Designing a minibinder against a DUF2237 domain-containing protein

Target, a DUF2237 domain-containing protein: MENSRNVLGNELEICCGSPVTGWYRNGKCETNLSDRGAHVICAEMTAEFLEFTKAQGNDLSTPAPMFDFPGLQPGDRWCLCASRWKEALDAGVAPPVVLPATEESALNYVSLEELKQNALDV

Starting binder: KLKYEKMSNKELIKIAKKYYKKMIKLFIESAGEMSSKMYKIMKRAIKYVGKLIKELKKTGDSKKAKKIFKEILKILKNAFNMFGENDLVKELN

In silico complex, binder last:
Amino acid sequence: MENSRNVLGNELEICCGSPVTGWYRNGKCETNLSDRGAHVICAEMTAEFLEFTKAQGNDLSTPAPMFDFPGLQPGDRWCLCASRWKEALDAGVAPPVVLPATEESALNYVSLEELKQNALDV
Amino acid sequence: KLKYEKMSNKELIKIAKKYYKKMIKLFIESAGEMSSKMYKIMKRAIKYVGKLIKELKKTGDSKKAKKIFKEILKILKNAFNMFGENDLVKELN
């Protein structure tokens, strides 16, 4: 866990602990070979993105108690599937990203320039 | 796009079993790399979908069958989204 790197080349930071996010549900956007979605992009939810991604089949708004998922609201941070973030980017509705909390393998799906152009000011 | 409202109960059962098998395959392939939390969630979901498929097989009522099938789809989509199997979610949409 301490060895994971972000897209800036530094130690991967926590994305969100409440609601707890990440493939491992440890608050970090860490991944492994079984994470087929590459849930590596830490993004801050917007109403526009949540509506868009739900329409694409990725419902992040509706609670799913069986899956210990409370549903997300605008302002919540979440480790997004890299292709879902790219899909939103191509549609002009990409949510802002938190670069220090975005895992380095995100660069297999999107460019660092695309991420920086949509980075949240910290 | 899945248009199940005009399907027979036999067709609904066939589709539910097809995607249930895919859900189980994901679980088996990922079991050694899953977190404890993810493992418990998936095991719970697999058990419940199995129960719903048994109920789907028993019902002769078309309205009840579609209601059960809708619940199966909801759980399958949640599981596939959790794994990032976006193409599978799209097939069920």
């Amino acid at each position: 866990m301490e060895n994971s790197r972000n897209v800036l080349g530094n130690e991967l930071e926590i994305c969100c602990g409440s609601p707890v996010t990440g493939w491992y549900r440890n608050g970090k956007c860490e991944t492994n070979l079984s994470d087929r979605g590459a849930h590596v992009i830490c993004a801050e939810m917007t109403a526009e993105f949540l509506e868009f991604t739900k329409a694409q089949g990725n419902d992040l708004s509706t609670p799913a108690p069986m899956f210990d998922f409370p549903g997300l609201q605008p302002g919540d941070r979440w480790c997004l599937c890299a292709s879902r973030w790219k899909e939103a980017l191509d549609a002009g509705v990409a949510p802002p990203v938190v670069l220090p909390a975005t895992e380095e393998s995100a660069l297999n799906y999107v460019s660092l320039e695309e991420l920086k152009q949509n980075a949240l000011d910290v | 796009k899945l248009k199940y409202e005009k399907m027979s109960n036999k067709e609904l059962i066939k589709i539910a079993k097809k995607y249930y098998k895919k859900m189980i395959k994901l679980f088996i392939e990922s079991a050694g790399e899953m977190s404890s939390k993810m493992y418990k969630i998936m095991k719970r979901a697999i058990k419940y979908v199995g129960k719903l498929i048994k109920e789907l097989k028993k019902t002769g009522d078309s309205k009840k069958a579609k209601k059960i099938f809708k619940e199966i789809l909801k759980i399958l989509k949640n599981a596939f989204n959790m794994f990032g199997e976006n193409d599978l979610v799209k097939e069920l949409n």

All structures and binding changes described here are computational predictions, not experimental observations.

Trial 1. Does Arg44 to His, in the binder's second helix, favour or disfavour binding?

Result: It is predicted to disfavour binding, so the starting design remains the template, the best design so far, on which each trial builds. Arginine hydrogen-bonds to the backbone of target Met66 and forms a salt bridge with target Asp68. Histidine, shorter and mostly uncharged, keeps only the packing against Met66. Binder Lys37 takes over the salt bridge, apparently without making up the loss.

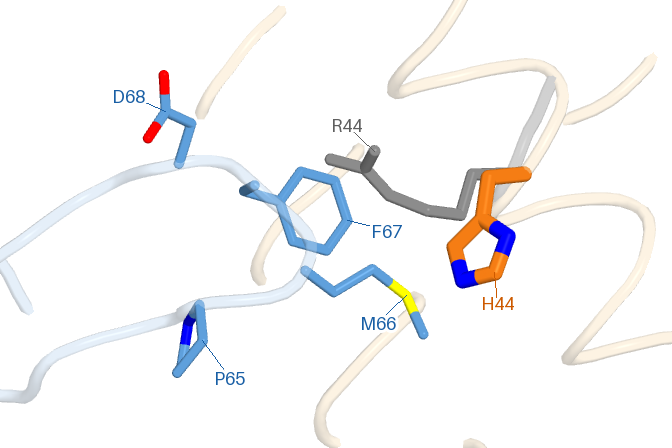
Arg44 to His near target Met66 and Asp68, with the old side chain gray, the new one orange and target residues blue. Dashes in these pictures mark polar contacts in a single prediction; only those that persist from model to model count as bonds in the text.

Trial 2. Is the variant with Glu33 to Asp, Arg44 to Gly, Met82 to Gln and Asn93 to His a poorer binder than the template?

Result: Yes, a far poorer one in the prediction. In the template, Glu33 hydrogen-bonds to target Asn32 and Ser34, Arg44 holds target Met66 and Asp68, and Met82 rests on target Phe67. The variant cannot be placed reliably, so which contacts survive is unknown.

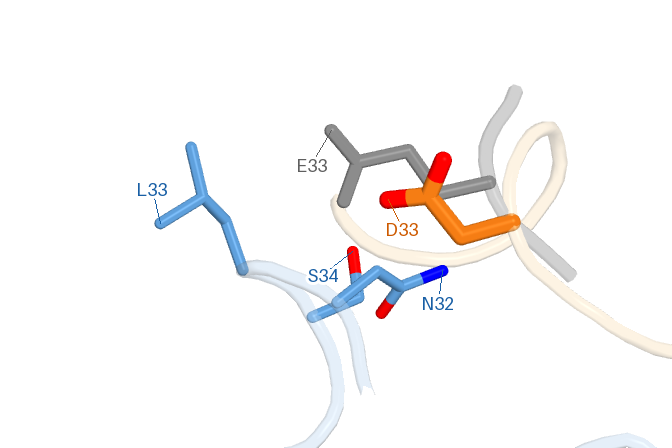
Glu33 to Asp, overlaid on the template's pose, near target Asn32, Leu33 and Ser34.

Trial 3. Are Glu33 to Leu, Lys37 to Gln, Ala79 to Tyr and Phe83 to Ala together likely to harm binding?

Result: Yes, they are predicted to be harmful. Binder Leu33 keeps the backbone hydrogen bond to target Asn32 but loses hydrogen bonding to target Ser34. Ala83 scarcely reaches target Trp23, where phenylalanine packed, while Tyr79 still meets target Phe67. Either loss may matter, but neither is isolated here.

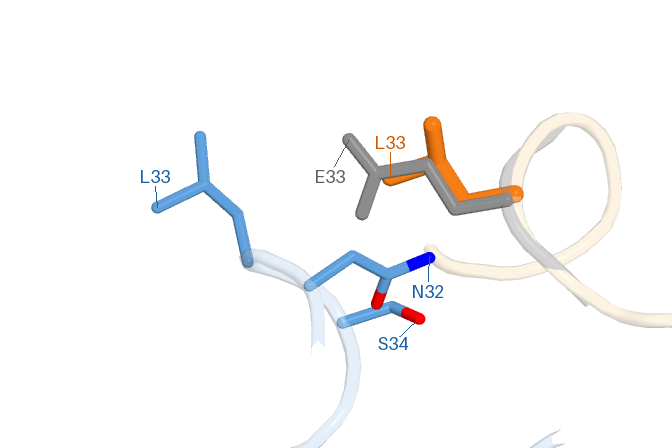
Glu33 to Leu beside target Asn32, Leu33 and Ser34.

Trial 4. Does combining Ser30 to Asp, Glu33 to Leu, Ala65 to Ser and Asn78 to Gln favour or disfavour binding?

Result: It disfavours predicted binding. Leucine cannot supply the side-chain hydrogen bonding that binder Glu33 offers target Ser34. That is only a possible cause, because the variant's position on the target is uncertain.

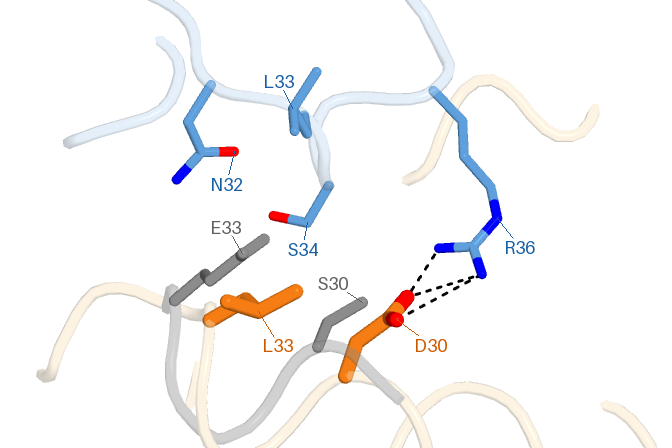
Glu33 to Leu and Ser30 to Asp with target Asn32, Ser34 and Arg36.

Trial 5. Is the Ala79 to Lys variant a poorer binder than the template?

Result: Yes, it is computed to be much poorer. Ala79, in the binder's third helix, lies against target Phe67. No dependable arrangement emerges with lysine, but a long, charged side chain probably suits this close, nonpolar contact badly.

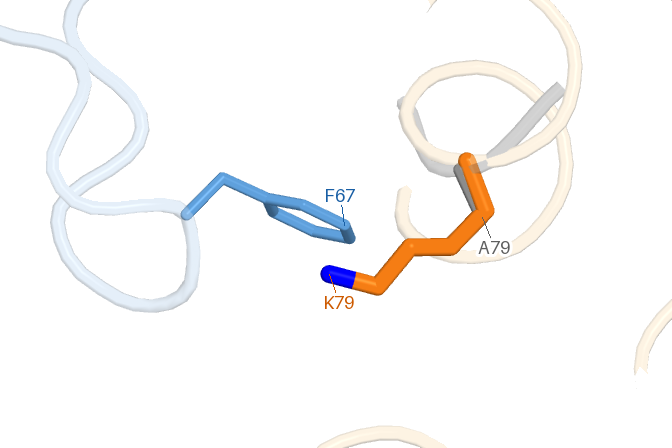
Ala79 to Lys, overlaid on the template's pose, beside target Phe67.

Trial 6. Is Asn78 to Gln likely to harm binding?

Result: Yes, harm is predicted. The substitution keeps the amide and lengthens this third-helix side chain by one carbon. Both versions pack against target Phe67, so the contacts do not explain the decline.

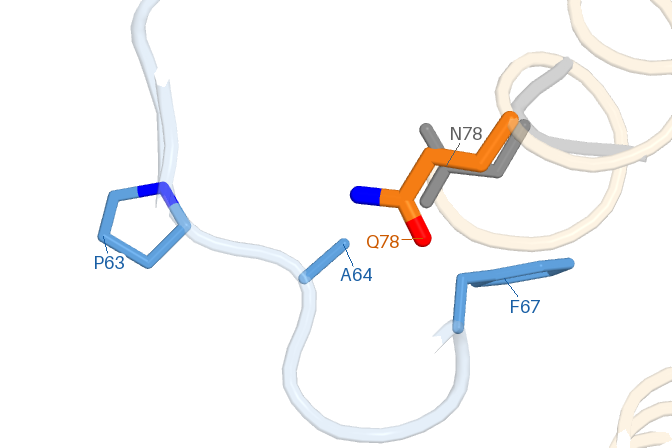
Asn78 to Gln with target Pro63, Ala64 and Phe67.

Trial 7. Do Glu29 to Leu, Glu33 to Gln, Ala45 to Arg and Met82 to Leu together favour or disfavour binding?

Result: They strongly disfavour modelled binding, and the complex has no trustworthy geometry. Leu29 removes the charge that paired with target Arg36, and Arg45 puts a large cation where alanine touched target Met66 and Phe67. Both are plausible costs, though their shares cannot be separated.

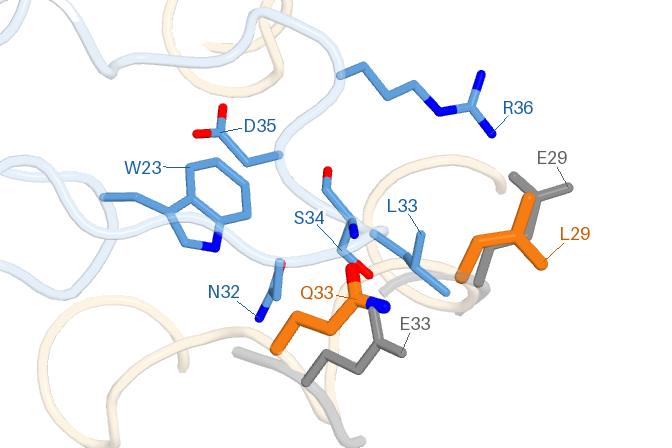
Glu33 to Gln and Glu29 to Leu, overlaid on the template's pose, near target Asn32, Ser34 and Arg36.

Trial 8. Is the Gly84 to Tyr variant a poorer binder than the template?

Result: Yes, far poorer by prediction, with no reliable placement. Gly84 sits in the loop after the binder's third helix, just brushing target Arg36, Gly37 and His39. A bulky ring may not fit there, or the turn may need backbone angles that glycine adopts most easily.

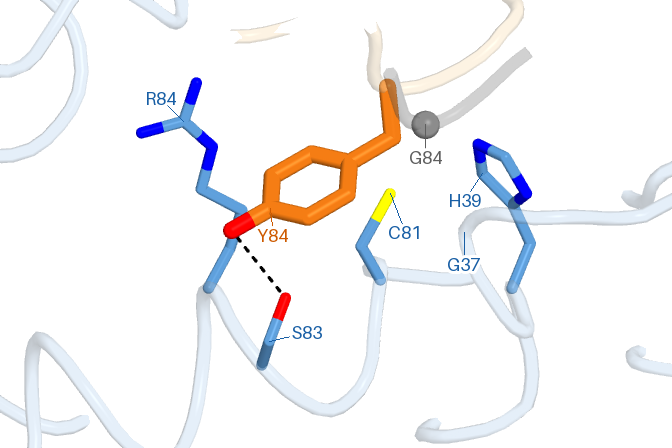
Gly84 to Tyr among target Gly37, His39, Cys81, Ser83 and Arg84.

Trial 9. Is Glu85 to Ser likely to harm binding?

Result: Yes, it is expected to be harmful. Glu85, in the same binder loop, forms a salt bridge with target Arg36, which neutral serine cannot do. That is the likely cost, although the variant's own contacts are uncertain.

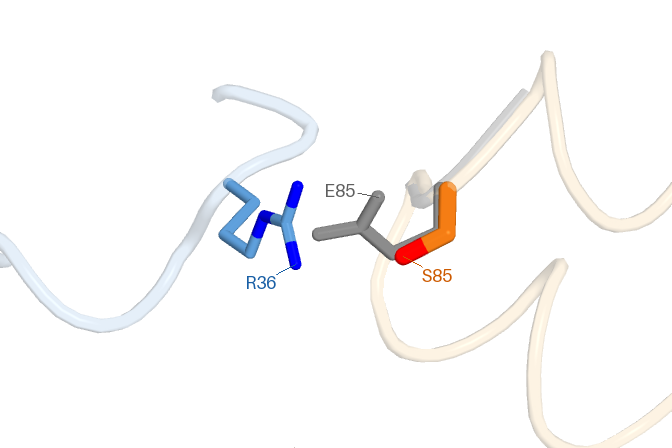
Glu85 to Ser beside target Arg36.

Trial 10. Does Ala45 to Val favour or disfavour binding?

Result: It favours predicted binding, and this variant becomes the template. From the binder's second helix, both alanine and valine touch target Met66 and Phe67. Valine's extra methyl groups probably fill the space against these hydrophobic side chains more completely.

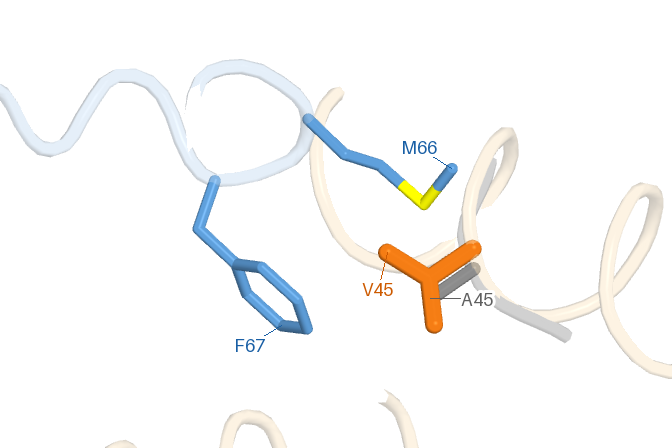
Ala45 to Val beside target Met66 and Phe67.

Trial 11. Is the variant with Arg44 to Met, Ile75 to Trp, Asn78 to Leu and Ala79 to Ser a poorer binder than the template?

Result: Yes, it is predicted to be far poorer. The original residues all line target Met66 or Phe67, and methionine cannot replace arginine's salt bridge to target Asp68. Tryptophan might also crowd the patch, but without a credible bound structure the cause stays open.

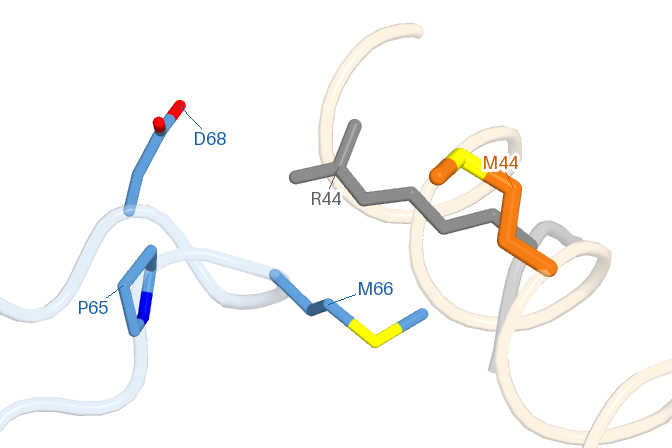
Arg44 to Met with target Pro65, Met66 and Asp68.

Trial 12. Is Ser30 to Asp on its own likely to harm binding?

Result: Yes, the predicted harm is large. Ser30, in the binder's first helix, only grazes target Ser34. Aspartate packs against it and gains a salt bridge with target Arg36, while binder Glu33 loses its hydrogen bond to the Ser34 backbone. This exchange does not readily explain so large a drop, and it shows that a new salt bridge is no guarantee of improvement.

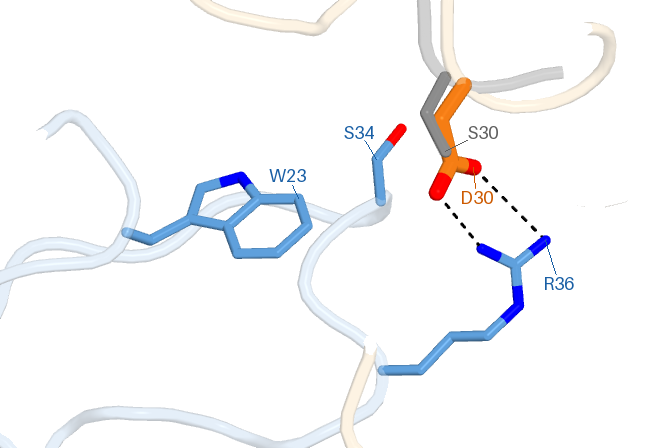
Ser30 to Asp with target Trp23, Ser34 and Arg36.

Trial 13. Does Phe83 to His favour or disfavour binding?

Result: It is computed to disfavour binding strongly. Phe83, at the end of the binder's third helix, lies against target Trp23, which histidine hardly contacts. A polar ring is probably a poor match for this hydrophobic spot.

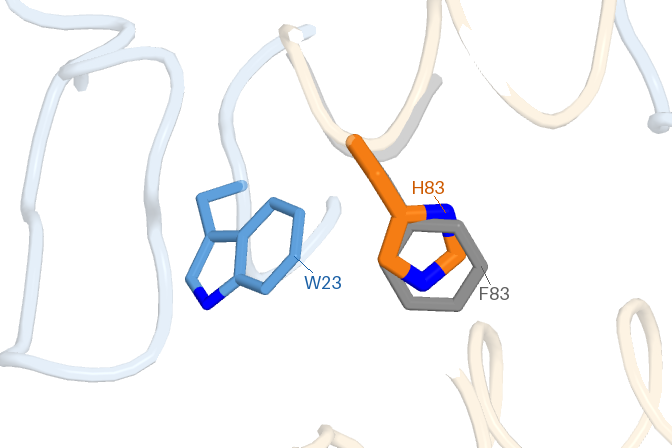
Phe83 to His beside target Trp23.

Trial 14. Is the Asn81 to Trp variant a poorer binder than the template?

Result: Yes, much poorer as modelled. Asn81, in the third helix, hydrogen-bonds to the backbone of target Gly57. Tryptophan instead bonds to target Asn58 and leans on target Leu60 and Phe69. Meanwhile binder Asn86 and Val89 lose their packing against target Arg84 and Gly57 respectively, suggesting that the large ring displaces the binder's fourth helix.

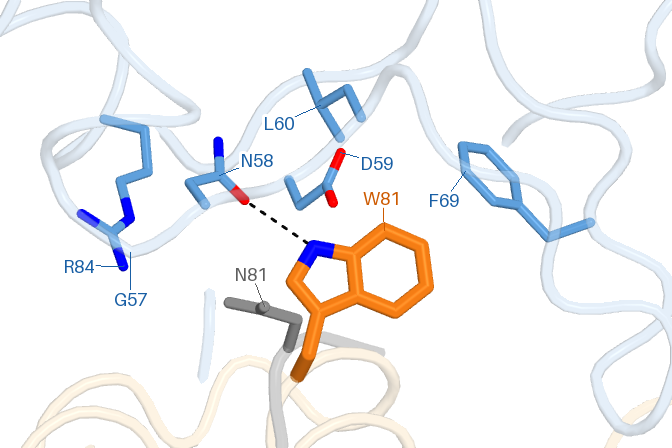
Asn81 to Trp with target Gly57, Asn58, Leu60, Phe69 and Arg84.

Trial 15. Is Met38 to Leu likely to harm binding?

Result: No, it is predicted to be about neutral, and the template keeps methionine. Either side chain reaches from the second helix to target Trp23 and Arg25, so leucine seems an adequate hydrophobic substitute. Binder Ile75 and Met82 lose their packing against target Met66 and Phe67 respectively, at no evident net cost.

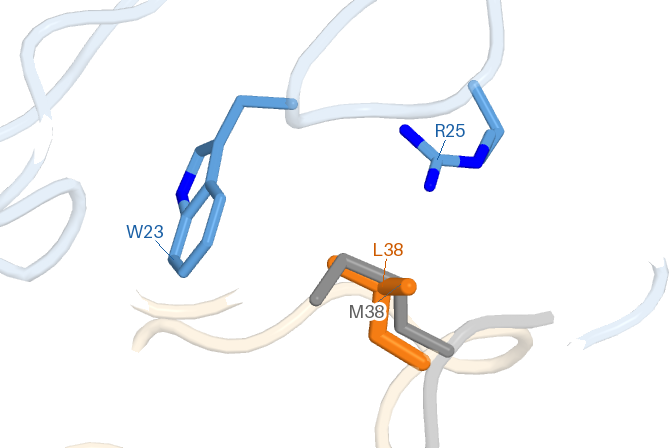
Met38 to Leu beside target Trp23 and Arg25.

Trial 16. Does Met38 to Gly favour or disfavour binding?

Result: It strongly disfavours predicted binding. Glycine makes no lasting contact with the target, and binder Glu85 also stops packing against target Arg36. Removing the side chain probably leaves a gap beside target Trp23 and may loosen the binder's helix.

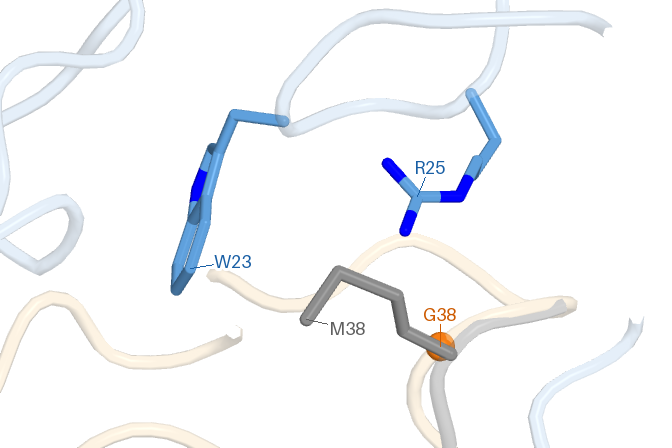
Met38 to Gly beside target Trp23 and Arg25.

Trial 17. Is the variant with Ser30 to Asp, Met38 to Ile, Phe83 to Leu and Asn93 to Gln a poorer binder than the template?

Result: No, it is a better predicted binder, and all four substitutions enter the template. Asp30 again packs against target Ser34 and pairs with target Arg36, while binder Glu33 loses hydrogen bonding to Ser34. Gln93, at the binder's C-terminus, settles against target Gly57. Ile38 and Leu83 remain hydrophobic but touch target Trp23 only lightly.

Asp30 alone is strongly unfavourable in trial 12, so its effect either depends on its companions or is outweighed by them. The contacts do not reveal which.

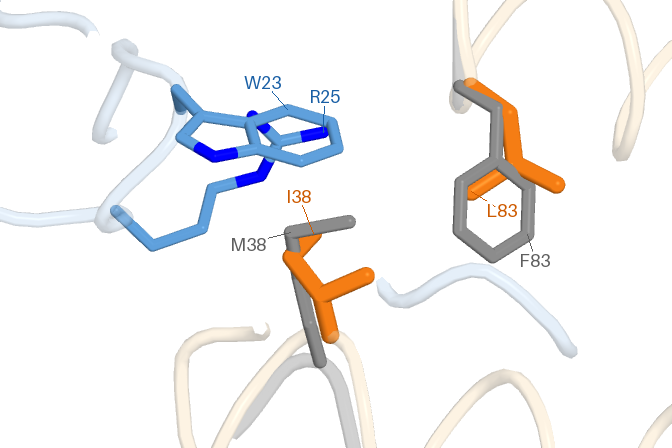
Phe83 to Leu and Met38 to Ile with target Trp23 and Arg25.

Trial 18. Is Ser35 to Pro likely to harm binding?

Result: No, it is predicted to be beneficial, and it joins the template. In the loop before the binder's second helix, serine contacts target Tyr24, whereas proline covers target Trp23 as well. Binder Glu33 trades packing against target Ser34 for a backbone hydrogen bond to it. Proline's nonpolar ring probably suits the aromatic pair and may steady the loop.

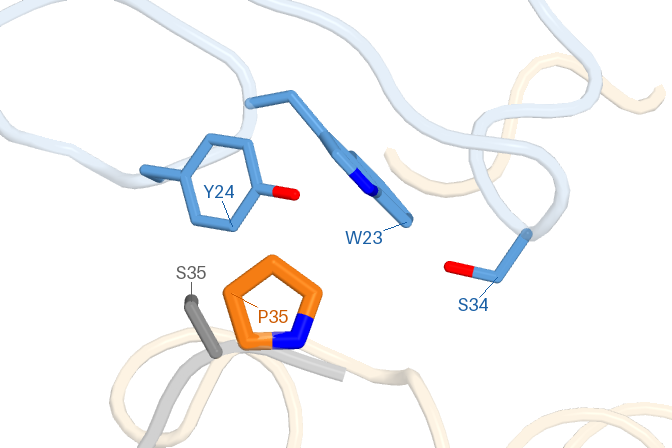
Ser35 to Pro with target Trp23, Tyr24 and Ser34.

Trial 19. Do Glu33 to Ile, Lys37 to Ala, Val49 to Ile and Lys67 to Glu together favour or disfavour binding?

Result: They are predicted to do neither, so the template stands. Ile33 keeps the backbone bond to target Asn32 and swaps the one to target Ser34 for packing against target Leu33 and Ser34. Ala37 still touches target Arg25 but loses lysine's hydrogen bond to its backbone. Binder Asn81 shifts its bond from target Gly57 to Asn58, and binder Gln93 no longer packs against Gly57. Binder positions 49 and 67 make no stable target contact. Gains and losses may roughly cancel.

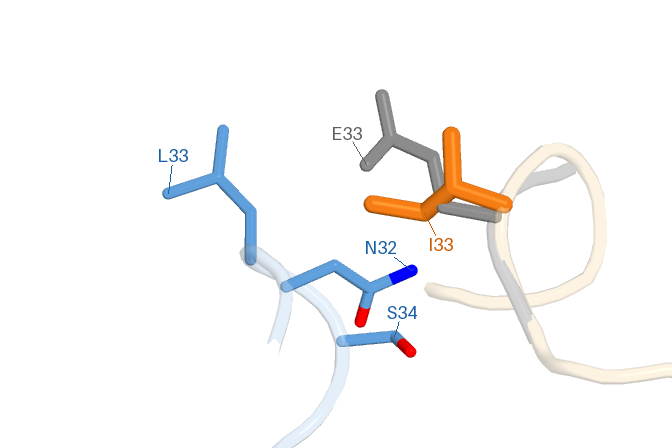
Glu33 to Ile beside target Asn32, Leu33 and Ser34.

The best design overall is the template from trial 18, which is predicted to bind far better than the starting design, through a confidently modelled interface. It carries Ser30 to Asp, Ser35 to Pro, Met38 to Ile, Ala45 to Val, Phe83 to Leu and Asn93 to Gln.

Final binder: KLKYEKMSNKELIKIAKKYYKKMIKLFIEDAGEMPSKIYKIMKRVIKYVGKLIKELKKTGDSKKAKKIFKEILKILKNAFNMLGENDLVKELQ

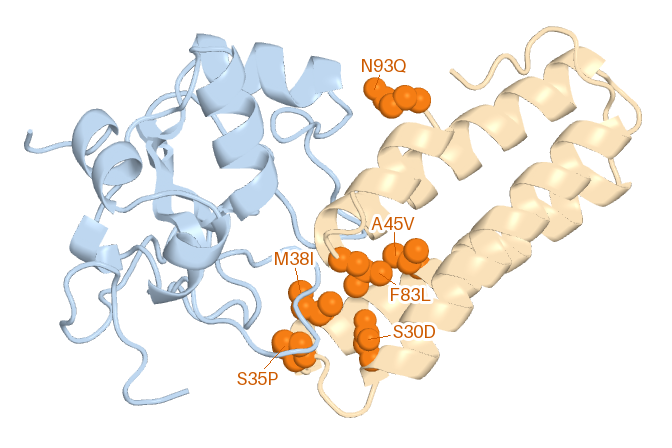
The whole final complex, with the target pale blue, the binder pale orange and side chains that differ from the start as orange spheres.

The predictions favour a binder that surrounds target Met66 and Phe67 with close, mostly nonpolar packing, supplied here by Ile41, Val45, Tyr48, Ile75, Asn78, Ala79 and Met82. Valine is preferred to alanine at binder position 45, asparagine to glutamine at 78, and arginine to histidine at 44, where it reaches target Asp68. Around target Trp23, Tyr24 and Arg25, they favour proline at binder position 35 and sizeable hydrophobic side chains at 38 and 83, which need not be aromatic.

At the polar contacts, the favoured design offers Glu29 and Glu85 to target Arg36, the backbone of residue 33 to target Asn32 and Ser34, and the compact amides Asn81 and Asn86 to target Gly57, Ser83 and Arg84. Binder Asp30 is supported only in the company of Ile38, Leu83 and Gln93. On the binder, the predictions argue against lysine at 79, histidine at 83, glycine at 38, losing the charge at 85, and bulky rings at 81 or in place of Gly84.